# Mutations in a minibinder against an LEA-2 domain protein

The target is a late embryogenesis abundant protein with an LEA-2 subgroup domain, from Pentapetalae.

Target sequence: MVSVTLNAAYLDLGYLLNADLTMLANFTNPNKKVHVDFSSVIIYLYYGSTLIATQYVEPFSAARLQSRFATIHMVSSQVQLPLRESQRLVKQMEGNGVILEVRGIFRARSKLGTILRYSYNLYGRCSVMLTRPPDGIMLKKKCRTKR

Starting minibinder: GDDEDEEEDEAKYQELLDLLFELADEKMGDEDEDSFFYAGWGAKLSKKEREAAMAEIAKVFNKKFKELGFKSKKMIKKARQALDIVEDVMVN

Folding the sequences together gives this model.
């Protein structure tokens, strides 16, 4: 995750989340000897335990040592939050920053050498802390990818 | 017969290959603060670190390989080849 901007975040009626988030994601194949094809790329945005947005990225290939960038725009409209999460969001916006979680699911096929091929899912996960809009800048991130 | 042994060993091979990749992810999985996801196996590690991780993977792999009790010479060769390919990819 290269950068994240929280363009808007507010609650209608105290519990209906409207949010607008833009992120620049870096997709990296750092391997000298592995080519990777990604046939399905789905991105989820969470606040707490609540799924607040879903987005798709078109399939792509990452050659050996190749990095690819994508801008991903996530929008939530009138997403119902549990009361505890609504209250937590308000406190976070007034305090140390809003914490969001971005998860990705990627169907990959790796080619190792001439004969070994392995298809698997990659699961990306980033926790990000963002200042409240209108600044909406990323203060901290912690990311990982799992198989 | 040899065909029955090979067919029996195919399930064992898949189980072993699944273990190999699971170990690779566990021991060699990279994190990247600048990438949303990262398809690397030890790319951020030194060669010495990759060699150490691969030695641990090979130890677990070889133990499971012996426990599964392969009967087909063809499948034994295939299993050893898989470990060799992964080692080359991840260390070099």
């Amino acid at each position: 995750m290269v950068s994240v901007t929280l363009n808007a975040a507010y609650l209608d009626l105290g519990y209906l989340l409207n949010a607008d988030l833009t992120m620049l994601a870096n997709f990296t194949n750092p391997n000298k000897k592995v080519h990777v094809d990604f046939s399905s790329v789905i991105i989820y945005l969470y606040y707490g335990s609540t799924l607040i947005a879903t987005q798709y990225v078109e399939p792509f290939s990452a050659a050996r040592l190749q990095s690819r960038f994508a801008t991903i725009h996530m929008v939530s409209s009138q997403v119902q939050l549990p009361l505890r999460e609504s209250q937590r969001l308000v406190k976070q916006m007034e305090g140390n920053g809003v914490i969001l979680e971005v998860r990705g699911i990627f169907r990959a096929r790796s080619k190792l050498g001439t004969i070994l091929r392995y298809s698997y899912n990659l699961y990306g996960r980033c926790s990000v802390m963002l200042t409240r809009p209108p600044d909406g800048i990323m203060l901290k991130k912690k990311c990982r990818t799992k198989r | 017969g040899d065909d029955e042994d090979e067919e029996e060993d195919e399930a064992k091979y898949q189980e072993l290959l699944d273990l190999l990749f699971e170990l690779a992810d566990e021991k060699m999985g990279d994190e990247d603060e600048d990438s949303f996801f990262y398809a690397g196996w030890g790319a951020k590690l030194s060669k010495k670190e990759r060699e150490a991780a691969m030695a641990e993977i090979a130890k677990v792999f070889n133990k499971k390989f012996k426990e599964l009790g392969f009967k087909s010479k063809k499948m034994i060769k295939k299993a050893r080849q898989a470990l060799d390919i992964v080692e080359d990819v991840m260390v070099n």

All structures and outcomes here are computed by a structure prediction model, and none has been tested experimentally.

Round 1. Y38E+G40D alters a binder loop, where Y38 lies against target T28 and P30 and G40 grazes target P30, N31 and R147. Predicted affinity falls. Both acids touch P30, but the T28 contact and a backbone hydrogen bond to target T145 disappear. Carboxylates probably cover this uncharged patch less well than a ring.

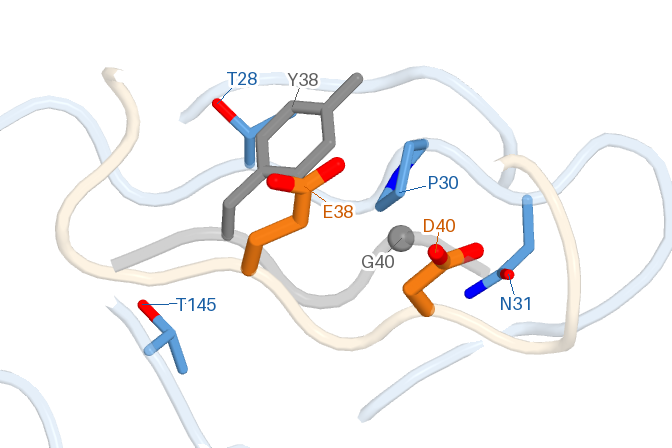
Y38E+G40D near target T28, P30, N31 and T145, with old side chains gray, new ones orange and target residues blue. Dashes in these pictures mark polar contacts in a single prediction; only those that persist from model to model count as bonds in the text.

Round 2. G40D+A82W changes the same glycine and a helix 3 alanine that brushes target L116. Computed binding goes down sharply. The model cannot place the binder reliably; tryptophan may crowd the helix contact, or the loop may need glycine's flexibility.

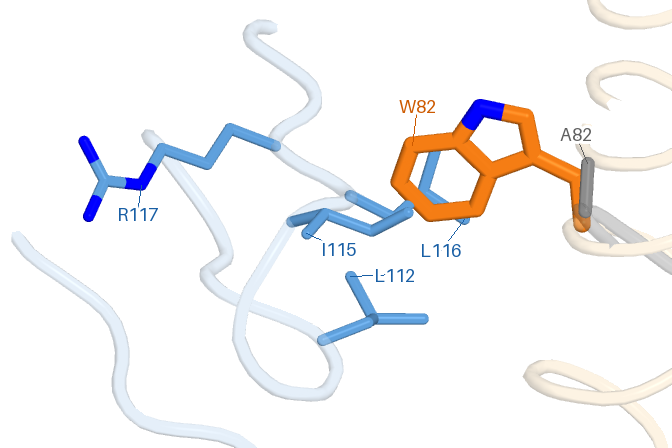
A82W, overlaid on the earlier pose, near target L112, I115, L116 and R117.

Round 3. In F21E+F37R, helix 1 residue F21 rests on target L112, L116 and Y118, and loop residue F37 on target F27, F38, F106 and L122. The variant is expected to be a much weaker binder. No trustworthy pose emerges, plausibly because both hydrophobic patches would have to bury a charge.

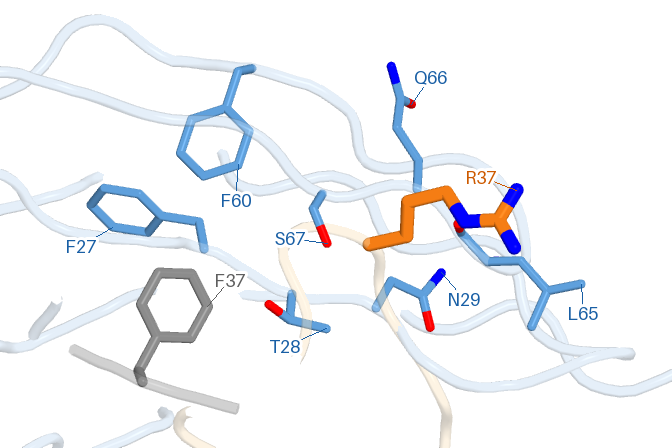
F37R, overlaid on the earlier pose, near target F27, T28 and N29.

Round 4. F21V+E31I replaces that helix 1 ring and a loop glutamate that scarcely reaches target R144. Predicted affinity is lower, and the binder's placement is uncertain. Valine is hydrophobic but may be too short to span the leucines and tyrosine.

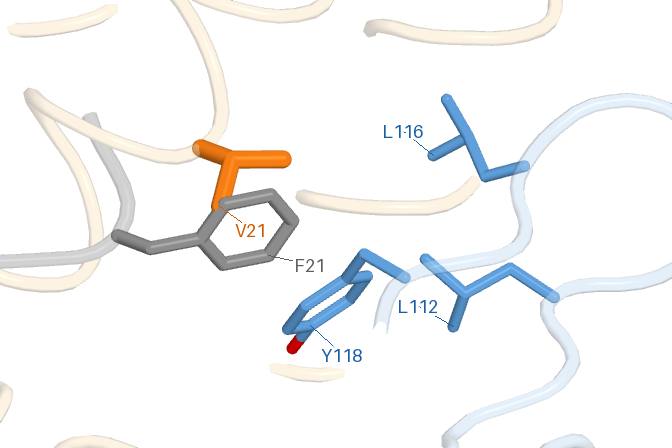
F21V beside target L112, L116 and Y118.

Round 5. E31P+W41L pairs the same glutamate with W41, which contacts target L112 and R147 and hydrogen-bonds through its backbone to target N31. The pair is predicted to be very harmful. With no dependable pose, either a lost indole surface or a proline-stiffened loop could be responsible.

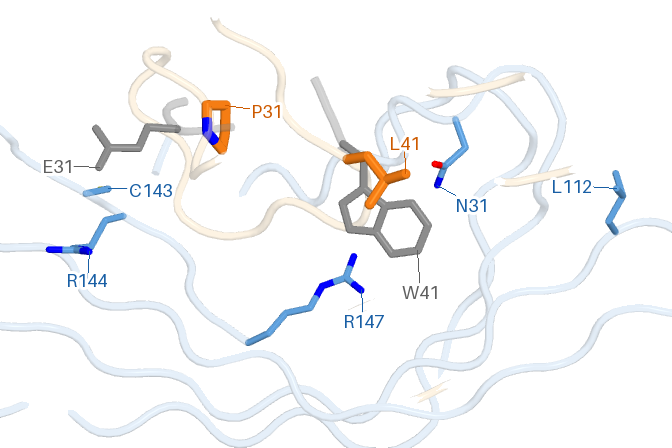
W41L+E31P near target N31, L112, R144 and R147.

Round 6. D32S+V60A changes a loop aspartate that skims target C143 and a helix 2 valine with no lasting target contact. Predicted affinity rises, and this becomes the working design. S32 forms a backbone-to-backbone hydrogen bond with target T145. Serine may help the loop align with that strand, although V60A could contribute indirectly.

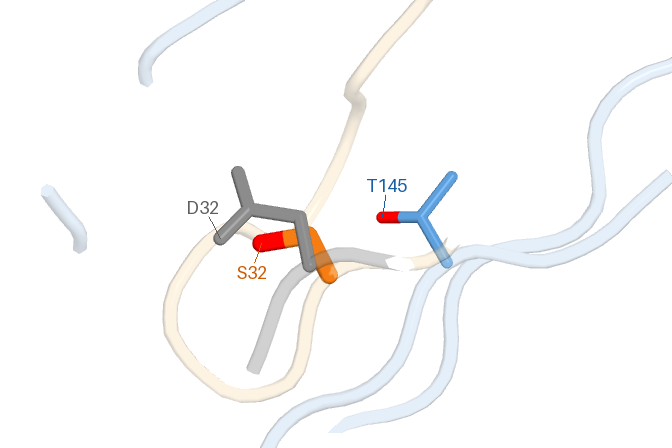
D32S beside target T145, with the old binder overlaid on the new pose.

Round 7. Y38D+Q81F+A82K+V86L combines Y38, now against target T28, P30 and T145, with helix 3 residues at or near target L112, I115 and L116. Computed binding goes down. F81 and K82 touch I115 and L86 reaches L116, but D38 keeps only T145. The added helix contacts may not repay the loss of the ring.

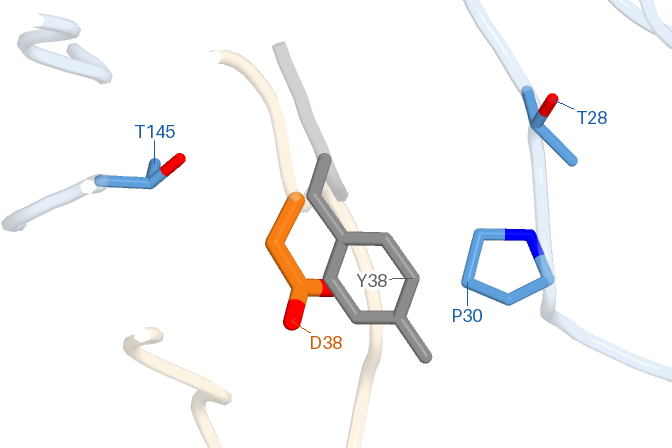
Y38D near target T28, P30 and T145.

Round 8. M28F+I85V alters a helix 1 methionine with no persistent target contact and a helix 3 isoleucine lying on target L112, I115 and L116. The result is expected to be a stronger binder, and both mutations are kept. V85 retains the leucines, while binder E31 and D34 gain hydrogen bonds to the backbone of target R147 and C143. F28 makes no regular contact either, so the gain may come from the binder settling differently.

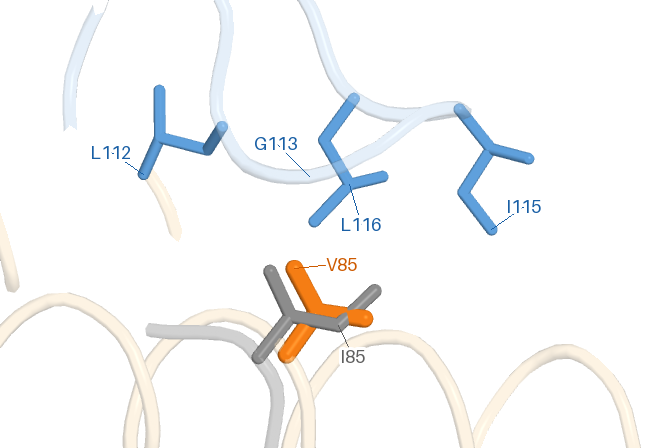
I85V beside target L112, I115 and L116.

Round 9. G29Y+D30E changes adjacent loop residues that only graze target R147. Predicted affinity falls steeply. Y29 lies against R147, but E30 finds no partner, and hydrogen bonds from binder D25 to target Y118 and binder E31 to R147 vanish. The loop may need a shape that glycine adopts most easily.

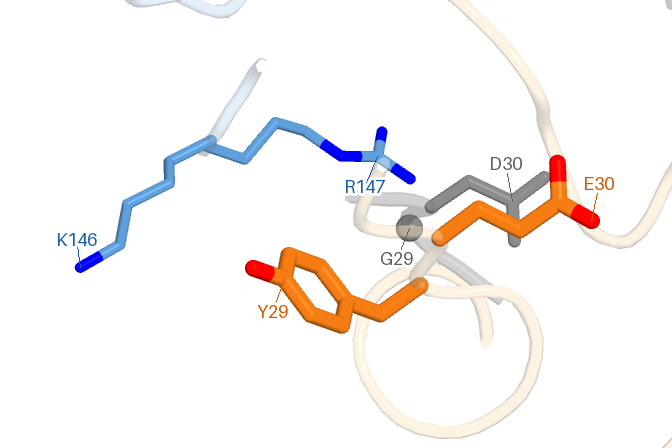
G29Y+D30E near target K146 and R147.

Round 10. G29M+W41F changes that glycine and W41, now nestled among target N31, V34, S110, Y118, Y120 and R147 and hydrogen-bonded to S110 and Y120. Predicted affinity is far lower. M29 reaches Y120 and R147, but F41 retains only a backbone bond to N31. Phenylalanine lacks the indole's breadth and NH donor, which likely matters, though the glycine is lost too.

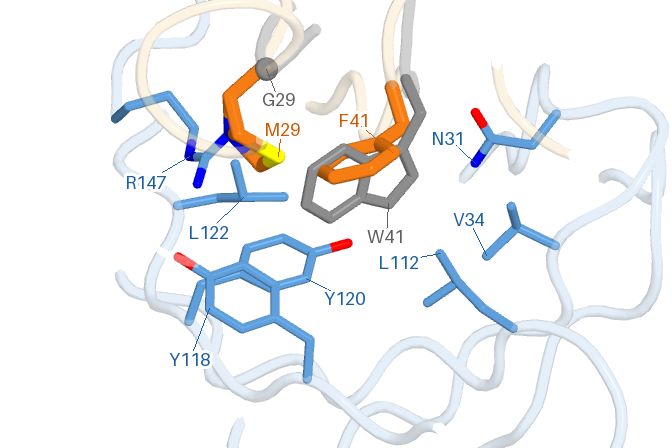
W41F+G29M near target N31, V34, Y118, Y120 and R147.

Round 11. Y38G+D88K removes the ring against target P30 and T145 and reverses the helix 3 charge paired with target K33. Computed binding drops sharply. Neither new residue holds a contact. Glycine offers no side chain to bury, and lysine may repel K33.

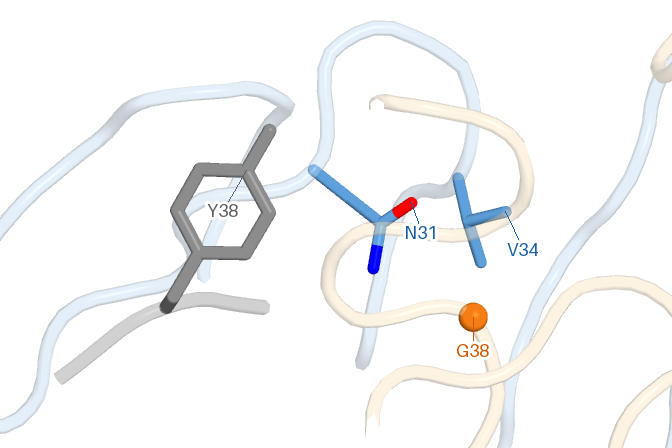
Y38G near target N31 and V34, with the old binder overlaid on the new pose.

Round 12. In E31V+S32Y, E31 touches target K146 and hydrogen-bonds to the backbone of target R147, while S32 pairs with target T145. The combination is predicted to be harmful. Y32 preserves the pairing, but V31 touches target R144 instead, and binder W41 loses target N31. Valine's inability to replace the glutamate's hydrogen bond may loosen the loop.

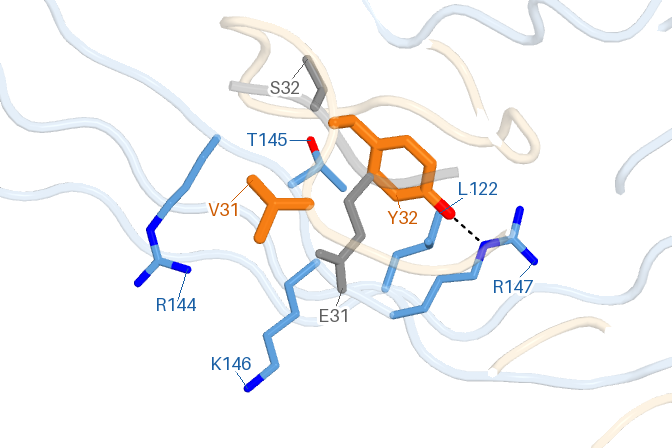
E31V+S32Y beside target R144, T145, K146 and R147.

Round 13. D25Q+Y38N changes helix 1 residue D25, hydrogen-bonded to target Y118 and salt-bridged to target R147, along with the tyrosine at target P30 and T145. Predicted affinity falls. Q25 keeps a neutral hydrogen bond to R147 but leaves Y118, and N38 touches only T145. Both the missing charge and the missing ring could count.

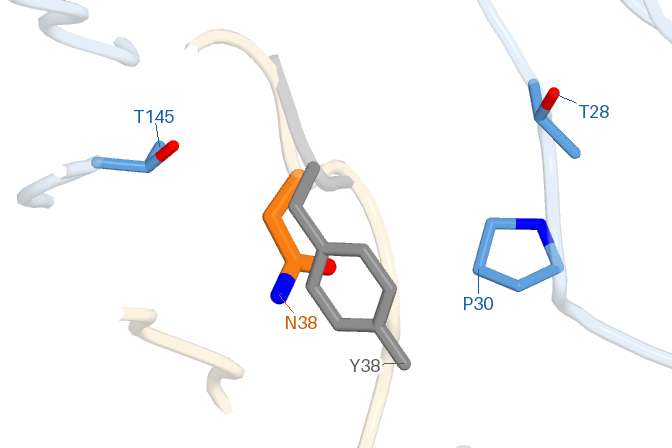
Y38N near target T28, P30 and T145.

Round 14. S32T+Y38H alters two loop residues whose backbones bond to target T145, with Y38 also covering target P30. This variant is expected to be a far weaker binder. T32 keeps its bond and H38 still touches both residues, though its backbone bond and some neighboring contacts fade. These modest changes do not explain so large a drop.

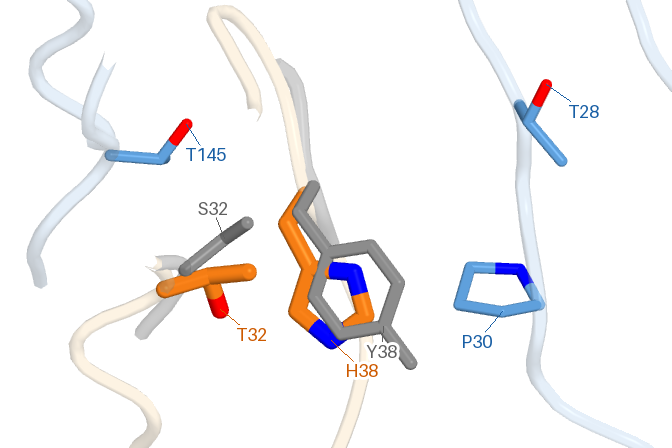
Y38H+S32T near target T28, P30 and T145.

Round 15. F36Q+Y38A+G40Q+A43M changes four loop residues. F36 sits among target M1, I43, V102 to G104, F106 and G124 to C126; Y38 and A43 touch target P30, and G40's backbone bonds to target R147. Predicted affinity is much lower. Q40 and M43 contact P30, but A38 does not, and Q36 touches only target M1 and N26. Withdrawing a ring from such a broad, largely hydrophobic pocket is probably a major cost.

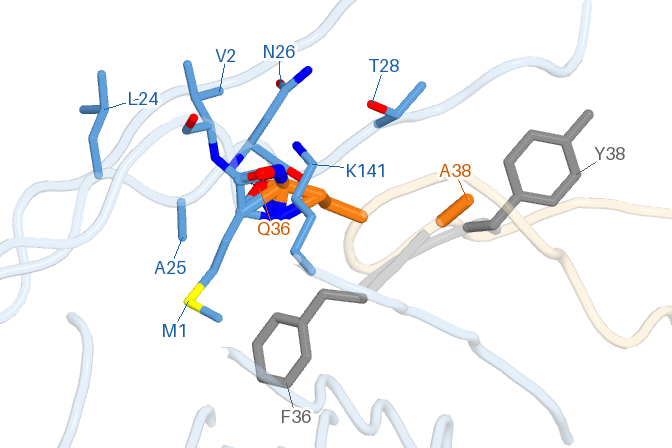
F36Q+Y38A near target M1, N26 and T28.

Round 16. S32I+F37L+D88A+V89F changes S32 at target T145, F37 at target F27, F38 and F106, D88 at target K33, and V89 at target L112. The set is predicted to be harmless, with no clear gain, and is not adopted. I32 keeps its backbone bond, L37 adds target L122 and a backbone bond to target T28, and F89 reaches target V34 and L116. These gains may offset the lost K33 salt bridge.

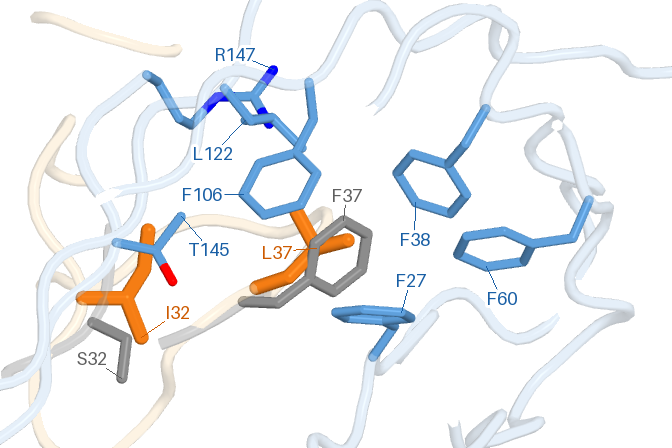
F37L+S32I near target F27, F38, F106, L122 and T145.

Round 17. F37M+A58K+N62Q+L83F replaces the same ring at target F27, F38 and F106, plus three helix residues without sustained target contacts. Computed binding goes up, and all four join the working design. M37 keeps those partners, adds target L122 and pairs backbones with target T28, as binder A39 now does too. A flexible hydrophobic chain may seat the loop well, but leucine made similar contacts, and the helix mutations could share the credit.

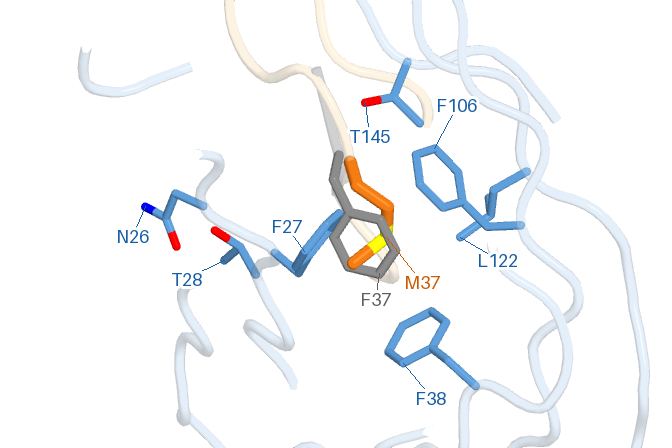
F37M among target F27, T28, F38, F106 and L122.

Round 18. F21M+D25N+S35I+V89E alters F21 on target L112 and L116 to Y118, D25 at target Y118 and R147, S35 along the backbone of target R144 and T145, and V89 on target K33 and L112. Predicted affinity falls a long way. E89 gains a hydrogen bond to target G113, but M21 loses L116 and R117, N25 loses the salt bridge, and I35 no longer pairs with R144. The losses probably add up.

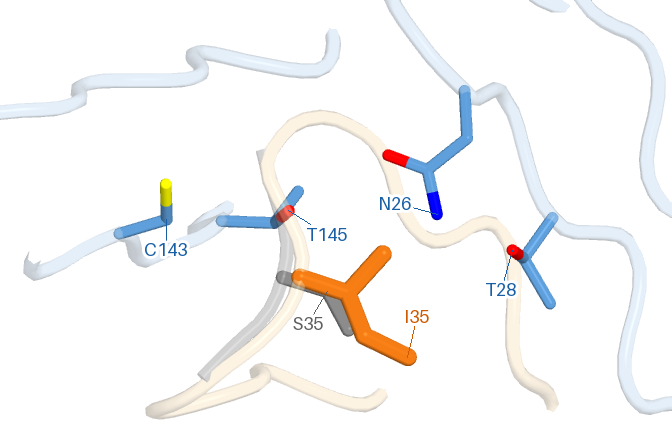
S35I near target N26, T28, C143 and T145.

Round 19. S35V+Y38E changes that strand-pairing serine and the tyrosine against target T28, P30 and T145. The mutations are predicted to be highly harmful, and no reliable pose is found. Branching at 35 may disturb the pairing, compounding the loss of the ring.

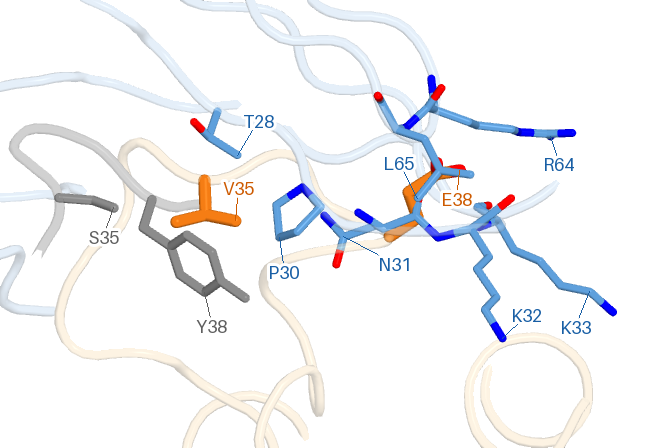
Y38E+S35V, overlaid on the earlier pose, near target T28, P30 and N31.

The best design is that of round 17, carrying M28F+D32S+F37M+A58K+V60A+N62Q+L83F+I85V. Its modelled interface is confident, and its predicted affinity is far higher than at the start.

Final minibinder: GDDEDEEEDEAKYQELLDLLFELADEKFGDESEDSFMYAGWGAKLSKKEREAAMAEIKKAFQKKFKELGFKSKKMIKKARQAFDVVEDVMVN

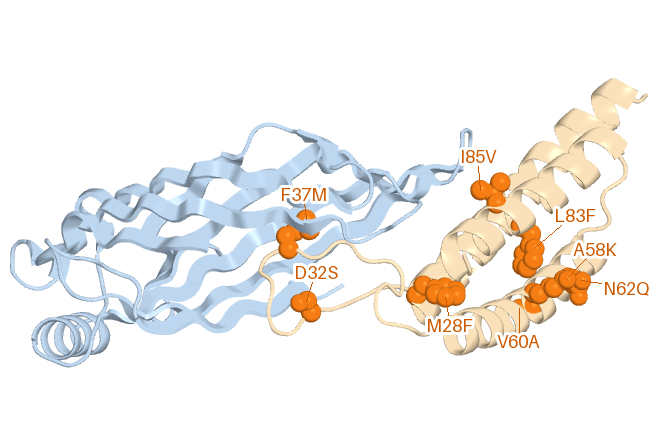
The final complex, with the target pale blue, the binder pale orange and mutated side chains as orange spheres.

The predictions favor a binder loop that hydrogen-bonds along target C143 to R147 and T28 while filling the hydrophobic sites nearby. Mutations always came in groups, so individual preferences remain inferences. In the binder, the favored side chains are phenylalanine at 36 for the pocket around target V102 and F106, a hydrophobic residue such as methionine at 37, tyrosine at 38 over target P30, and tryptophan at 41 between target V34 and Y120. Glycine at 29 and 40 and serine at 32 and 35 appear to suit the loop, though 32 may also accept isoleucine.

On the helices, the predictions favor binder F21, V85 and V89 against the target's L112 and L116 patch. Binder D25 and E31 supply polar contacts to target R147, while the salt bridge from binder D88 to target K33 seems more expendable. They argue against charges at binder positions 21 and 37, smaller replacements for the rings at 21, 36, 38 and 41, branched side chains at 35, and substitution of the loop glycines at 29 and 40.